Changing a nanobody against a BspA family leucine-rich repeat protein

The target is a bacterial BspA family leucine-rich repeat surface protein.

Target sequence, possibly a single domain: MKHKPTNVFELKELVRNEKINLGDIDTSNVGSFGLLFQNSTRKDFSGIETWGTSNVTYMVGTFSGAKHFNQDISSWDVSNVFEMSNMFLDADSFNQVVKWLGCS

Starting nanobody, numbered sequentially along the chain: QVQLQESGGGLVQAGGSLRLSCTASGRTSSIKVMGWFRQAPGKEREFVATVWWKVGVTDYADSVKGRFTISRDNAKNTVYLQMNSLKPEDTAVYYCAALAFDGSDSSELEDYWGQGTQVTVSS

Computed backbone of the complex, before any changes:
Amino acid sequence: MKHKPTNVFELKELVRNEKINLGDIDTSNVGSFGLLFQNSTRKDFSGIETWGTSNVTYMVGTFSGAKHFNQDISSWDVSNVFEMSNMFLDADSFNQVVKWLGCS
Amino acid sequence: QVQLQESGGGLVQAGGSLRLSCTASGRTSSIKVMGWFRQAPGKEREFVATVWWKVGVTDYADSVKGRFTISRDNAKNTVYLQMNSLKPEDTAVYYCAALAFDGSDSSELEDYWGQGTQVTVSS
Repeated sequence: MKHKPTNVFELKELVRNEKINLGDIDTSNVGSFGLLFQNSTRKDFSGIETWGTSNVTYMVGTFSGAKHFNQDISSWDVSNVFEMSNMFLDADSFNQVVKWLGCS
Repeated sequence: QVQLQESGGGLVQAGGSLRLSCTASGRTSSIKVMGWFRQAPGKEREFVATVWWKVGVTDYADSVKGRFTISRDNAKNTVYLQMNSLKPEDTAVYYCAALAFDGSDSSELEDYWGQGTQVTVSS
């Protein structure tokens, strides 16, 4: 069953629950990912690549301090995001080439 | 810790307007986003609006877009909800909410909730 949060408060509660697979979350109605995984201890980020992001406008610090994050999110549509500073600050495991960071 | 106190609820006729306020106290410098939720009798709590504290980015539920406006006054640690063109369906307890650090900049954000203020829209 998919979860369908409509705001960053609900989305943050869902992602903190490690029993919920991130691919079961429909993010198409969420407008902000600010600080969503800030300092998160989650180890399994599988499914996050499927998230609908076209309505997201704000991504500051989304993975800041997420020590285990290393998922390829190049598929994300960030065309409406106007601020994404520090998305990967202190994300010590992150080692992906993300095409939309300065390439599109 | 952050404490939130709502005010401004009351009884209003359909088509009318009401402005809610929510003042934060305690560790207010740790607040990153504030918002409003509402819960009608027998229904689940429903998102209304949020505003990111520093940058002012807002989000609204589809059911209130064009009628409600969220704003903030950083100097007063206060968020407002201006509710126009009110409908009986807007009747609910309105809760102020915040995401803030719990006392350490290195910790994850925690949610804080006010006690709620009743809004009743009569037909």

All structures and effects on binding here are a model's predictions, not measurements.

Q: Trial 1 makes the change L99F in the binder's CDR3. How does it compare with the starting design?

A: It is far less likely to bind, by the model, and the starting design remains the incumbent. Binder L99 rests against target F9, whereas with phenylalanine the model cannot place the binder reliably. The space beside this helical target residue may be too tight for another ring.

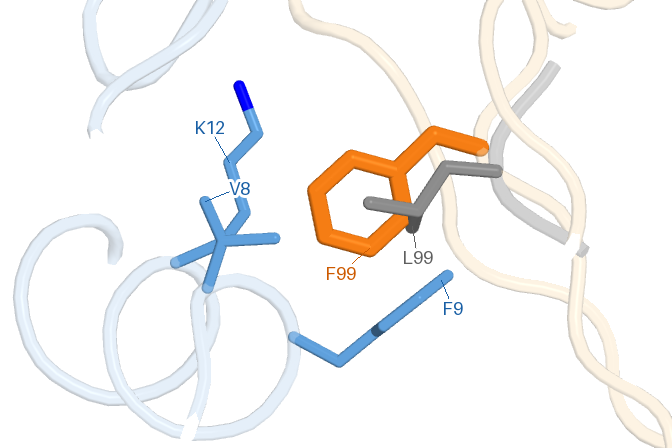
L99F is shown near target V8, F9 and K12, with the old side chain in gray, the new one in orange and target residues in blue. In every panel, a dashed line is a polar contact in that particular model; some don't hold up in repeat predictions, and the text doesn't count them.

Q: What happens when trial 2 combines A97G and L109F in CDR3?

A: The pair is predicted to be strongly deleterious and is dropped. Binder A97 sits against target F9, which glycine only grazes. F109 retains the leucine's contacts with target K12, L35 and R16 and adds a backbone hydrogen bond to K12. Binder W113 reaches target F9, while binder S106 loses its backbone hydrogen bond to target N39. Neither change can be blamed alone.

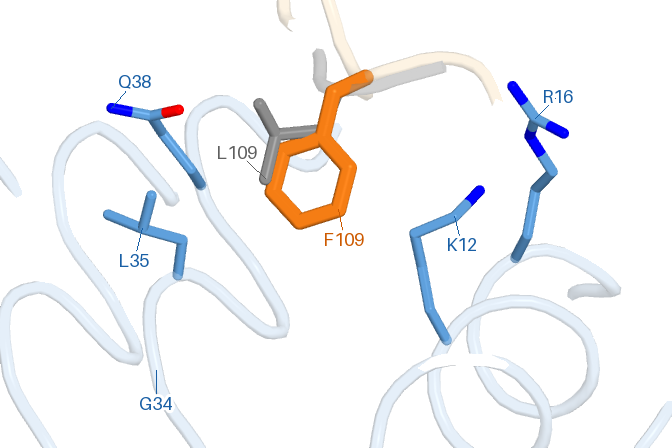
L109F is shown with target K12, R16, L35 and Q38.

Q: How does the binder fare with A97L in trial 3?

A: It underperforms badly in silico, so alanine stays. The close fit of binder A97 against target F9 gives way to a complex with no dependable arrangement, suggesting that there is little room here for a larger side chain.

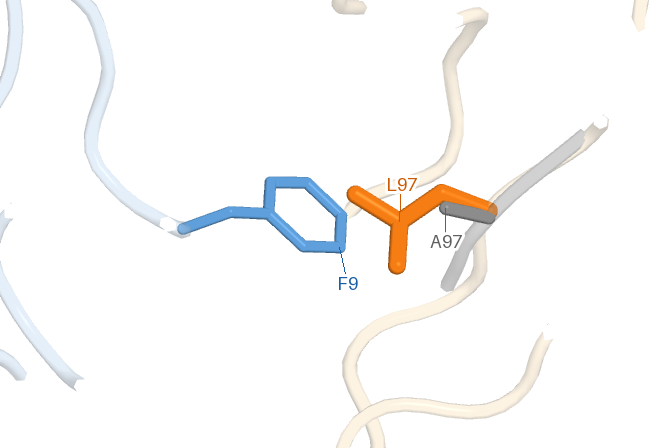
The A97L variant is laid onto the earlier design's pose beside target F9.

Q: Trial 4 makes V57I in CDR2. What is the effect?

A: The change is predicted to be roughly neutral, and the incumbent keeps valine. Both side chains lie against target Y58 and F82, so the extra carbon appears to add little on this aromatic patch.

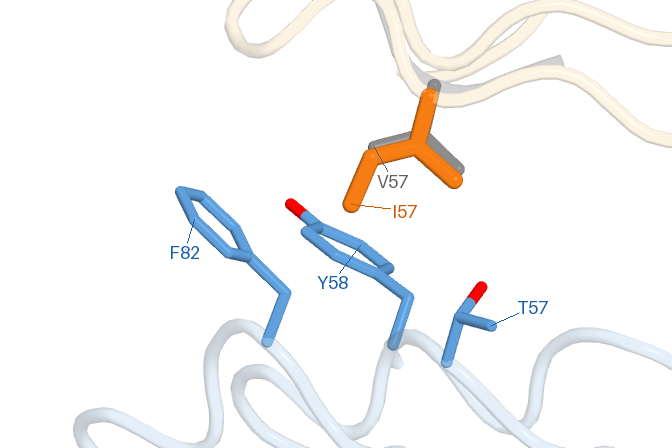
V57I is shown with target T57, Y58 and F82.

Q: What does D59R, also in CDR2, do in trial 5?

A: It is predicted to destabilize the complex greatly and is not kept. Binder D59 lies against G31 in a target loop, but the arginine variant has no convincing placement. A long, positively charged side chain may be hard to accommodate so near the target's backbone.

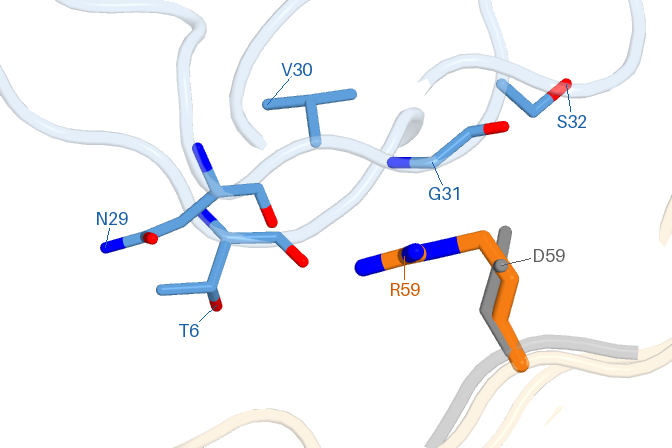
The D59R variant is overlaid on the earlier design's pose near target T6, G31 and S32.

Q: Trial 6 introduces A98T in CDR3. How does it compare?

A: It is superior by the score and becomes the incumbent. Alanine and threonine both only skim target F9, so direct contact does not explain the gain. Elsewhere, binder D105 gains a backbone hydrogen bond to target N39, and binder E108 moves its salt bridge from target R16 to K12 while also meeting target S40. Threonine may act indirectly by shifting the CDR3 loop.

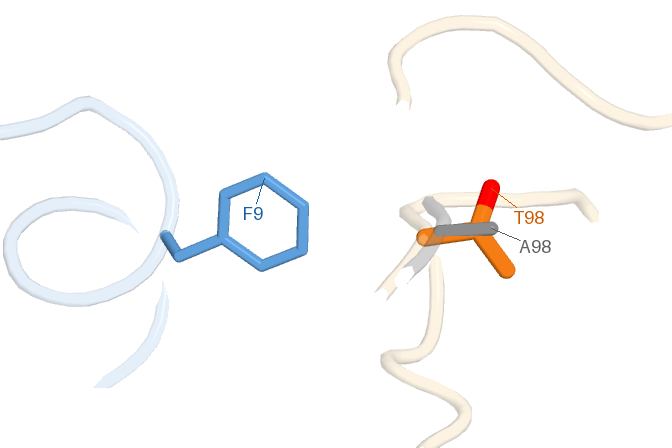
A98T is shown with target F9.

Q: What follows from W52Y in CDR2, the change in trial 7?

A: The design is more likely to bind, by the model, and W52Y is carried forward with A98T. Like tryptophan, tyrosine contacts target S32, G34 and Y58 and hydrogen bonds to S32. It gives up target V8 but adds a hydrogen bond to the backbone of target G34, so a smaller ring with a hydroxyl plausibly suits this loop. Binder E108 also gains a hydrogen bond to target S40, while binder S106 loses its backbone bond to target N39.

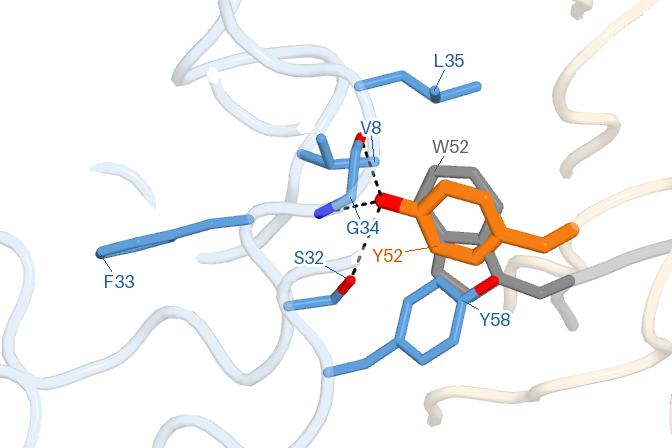
W52Y is shown among target V8, S32, G34 and Y58.

Q: Trial 8 places L109P in CDR3. What is the outcome?

A: The variant is far inferior by the score, and leucine stays. Proline preserves the backbone hydrogen bond to target R16 and adds contact with target K12, but binder E108 loses its hydrogen bond to target S40. These small differences hardly explain so large a drop; proline's rigid backbone may strain the loop.

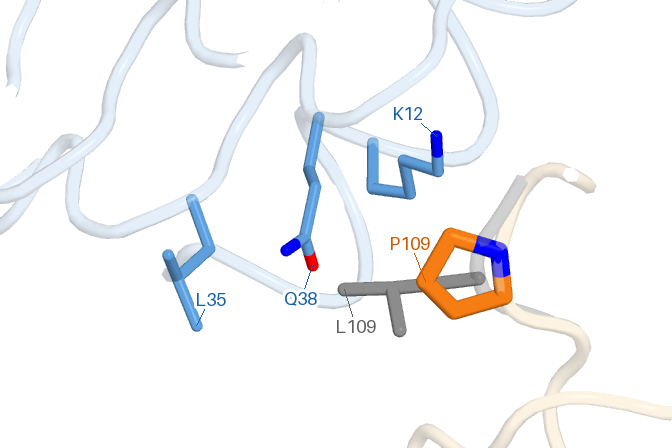
L109P is shown with target K12, L35 and Q38.

Q: How does T98W in CDR3 perform in trial 9?

A: It underperforms the incumbent by a wide margin in silico, so threonine is retained. Tryptophan has only the same glancing contact with target F9, and binder E108 trades its hydrogen bond to target S40 for one to T41. The contacts leave the loss unexplained, though the bulky ring could disturb the base of CDR3.

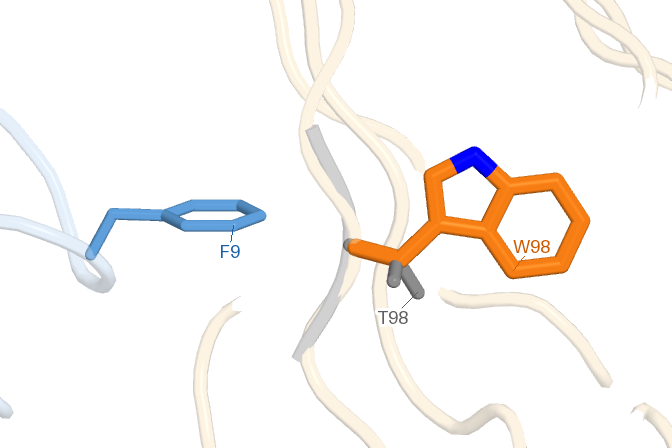
T98W is shown with target F9.

Q: Trial 10 makes D59M in CDR2. What does the model predict?

A: The change is predicted to stabilize the complex and joins the incumbent. By this stage the aspartate only brushes target G31, whereas methionine settles against both G31 and S32. Binder S106 regains its backbone bond to target N39, although binder V55 leaves target Y58 and binder E108 loses its hydrogen bond to target S40. Together with D59R, this suggests that length helps here when the side chain is uncharged.

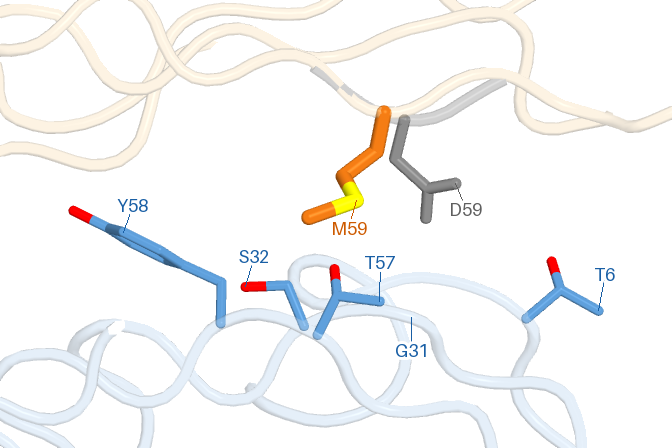
D59M is shown with target T6, G31, S32 and Y58.

Q: What comes of pairing V57I in CDR2 with E110K in CDR3 in trial 11?

A: The pair is about level with the incumbent by the score, and neither change is adopted. Binder I57 meets target Y58 and F82 just as valine does. Binder E110 forms a salt bridge with target R16, while lysine simply lies alongside that arginine, so this bridge seems dispensable.

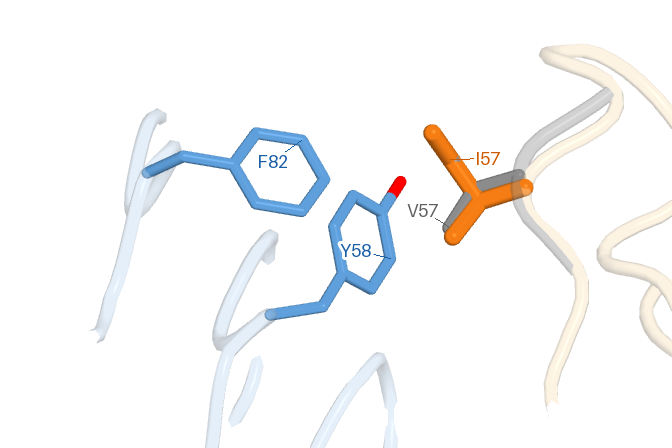
V57I is shown beside target Y58 and F82.

Q: Trial 12 makes F101A in CDR3. How does the design respond?

A: It becomes much less likely to bind, by the model, and the change is discarded. Binder F101 leans on target Q38, whereas alanine makes no lasting contact, and binder S107 loses its backbone hydrogen bond to target N39. The ring probably both covers target surface and steadies the neighboring stretch of loop.

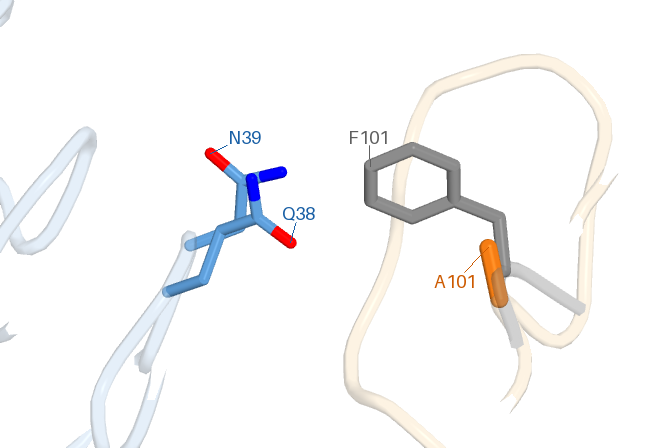
F101A is shown with target Q38 and N39.

Q: What is the effect of Y52L in CDR2 in trial 13?

A: It is predicted to be highly deleterious, so tyrosine remains. Binder Y52 fits against target S32, G34, L35 and Y58, with hydrogen bonds to S32 and the G34 backbone. With leucine, the binder's position becomes uncertain, probably because this side chain offers neither a flat ring nor a hydrogen-bonding group.

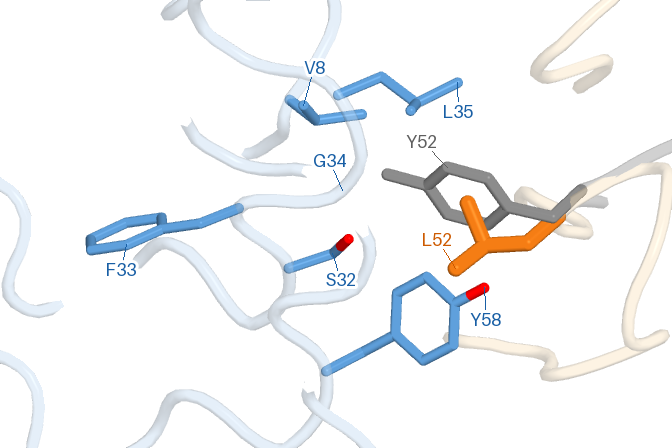
Y52L is shown among target S32, G34, L35 and Y58.

Q: Trial 14 combines S107K and E108S in CDR3. How do they fare?

A: Together they are predicted to destabilize the complex severely, and both are dropped. K107 keeps the serine's backbone hydrogen bond to target N39. S108, however, loses the glutamate's salt bridge to target K12 and its contact with target S40, and binder D105 and S106 lose their backbone bonds to target N39. Shortening residue 108 is a plausible cause, but this trial does not separate the changes.

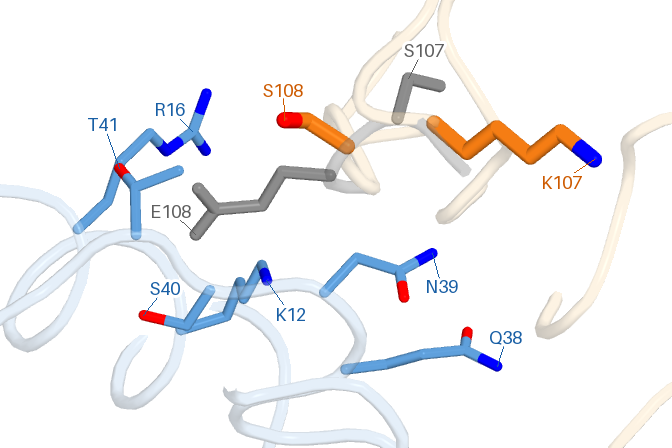
S107K and E108S are shown with target K12, R16, N39 and S40.

Q: What happens with K54D in CDR2 and E110K in CDR3 in trial 15?

A: The combination outperforms in silico and becomes the incumbent. Binder residue 54 has no consistent target contact as either lysine or aspartate. K110 again replaces a salt bridge to target R16 with simple contact, but now binder D102 forms its own salt bridge with R16. The rearranged charges may suit that arginine better. Although E110K is part of the neutral pair in trial 11, neither change is tested alone, so the credit belongs to the combination.

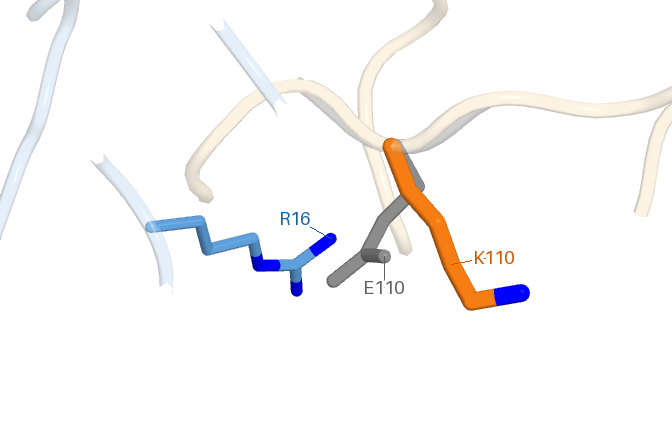
E110K is shown beside target R16.

Q: Trial 16 introduces L99V in CDR3. Where does it stand?

A: It is greatly inferior by the score, and leucine is kept. Binder L99 presses against target F9, while the valine variant yields no trustworthy arrangement of the complex. Since phenylalanine also fares poorly, the site seems to need leucine's particular reach and shape as well as its hydrophobicity.

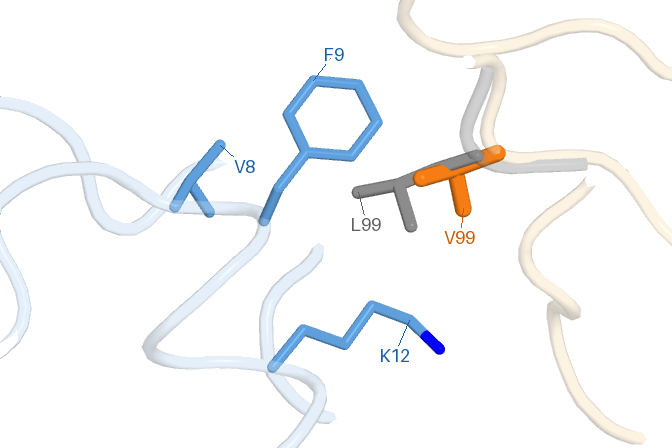
L99V is shown with target V8, F9 and K12.

Q: How do Y52I in CDR2 and L109E in CDR3 perform in trial 17?

A: The variant is far less likely to bind, by the model, and the incumbent stands. Binder Y52 hydrogen bonds to target S32 and G34, and binder L109 touches target L35 and makes a backbone bond to target R16. With both replaced, the model settles on no clear binding position. Losing the ring echoes Y52L, and a charge beside target L35 may also be costly, but their shares are unknown.

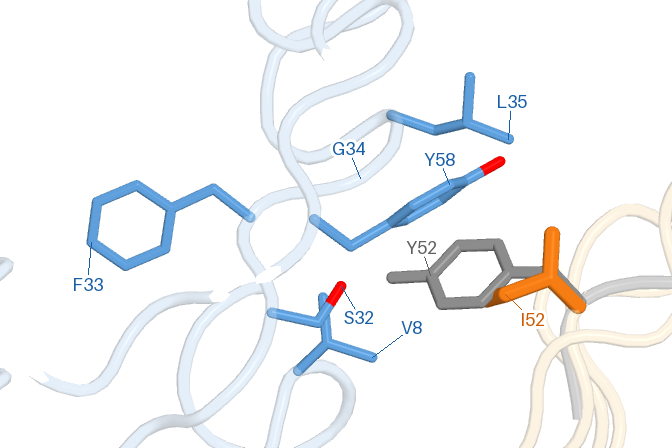
Y52I is shown with the variant laid onto the earlier design's pose, near target S32, G34, L35 and Y58.

Q: Trial 18 makes E108Q in CDR3. What is the result?

A: The change is predicted to be strongly deleterious and is not adopted. Binder E108 contacts target K12, R16 and S40 and forms a salt bridge with K12, whereas glutamine rests on target N39 instead. Binder D105 and S106 lose their backbone bonds to N39, and binder Y52 loses contact with target L35. Because glutamine is nearly the same size, the negative charge is probably what holds this arrangement together.

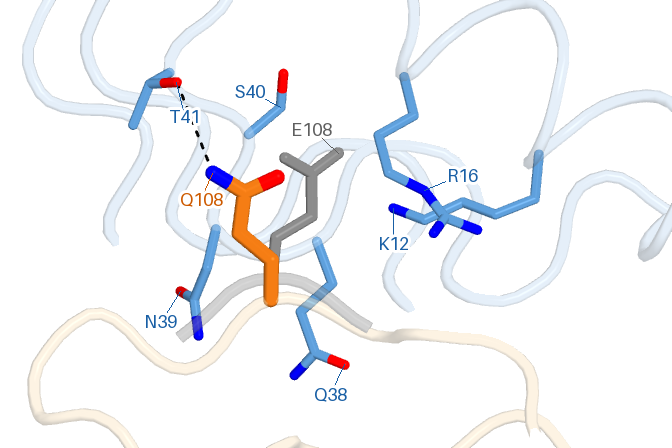
E108Q is shown with target K12, R16, N39 and S40.

Q: Which design is best overall?

A: The design from trial 15, carrying W52Y, K54D, D59M, A98T and E110K, comes out on top. It far outperforms the starting nanobody in silico, and its interface is predicted with confidence.

Its sequence is: QVQLQESGGGLVQAGGSLRLSCTASGRTSSIKVMGWFRQAPGKEREFVATVYWDVGVTMYADSVKGRFTISRDNAKNTVYLQMNSLKPEDTAVYYCATLAFDGSDSSELKDYWGQGTQVTVSS

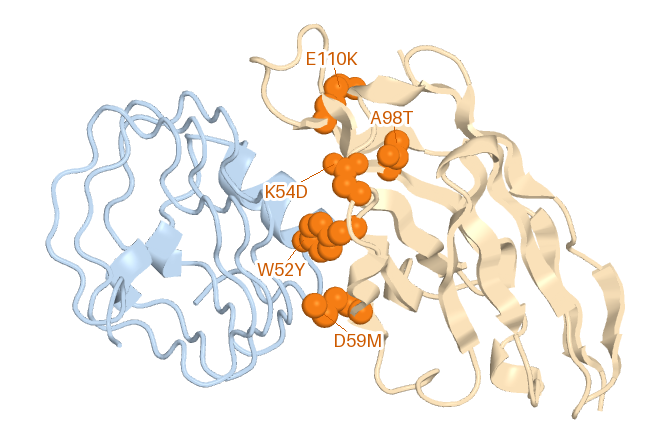
The whole final complex is shown with the target in pale blue, the binder in pale orange and the side chains that differ from the start as orange spheres.

Q: What does this target want from a binder?

A: The predictions favor a closely fitted, largely hydrophobic pocket around target F9, formed by binder V33, F37, T50, A97 and L99, with a small side chain at 97 and leucine at 99. Between those two, threonine is preferred at 98, apparently for indirect reasons. Against the target loop from G31 to L35, they favor a hydrogen-bonding ring, tyrosine, at binder position 52 and an uncharged, flexible methionine at 59. Valine or isoleucine at 57 serves to cover target Y58 and F82.

Along CDR3, they favor phenylalanine at 101 against target Q38, a negative charge at 108 facing target K12, and a loop shape that allows backbone hydrogen bonds from binder residues 105 to 107 to target N39. Leucine is best left at 109, and binder D54 and K110 are favored as a pair, with binder D102 then bridging to target R16. The predictions argue against resizing binder residue 99, adding large side chains at 97 or 98, placing arginine at 59 or proline at 109, removing the rings at 52 or 101, and neutralizing 108.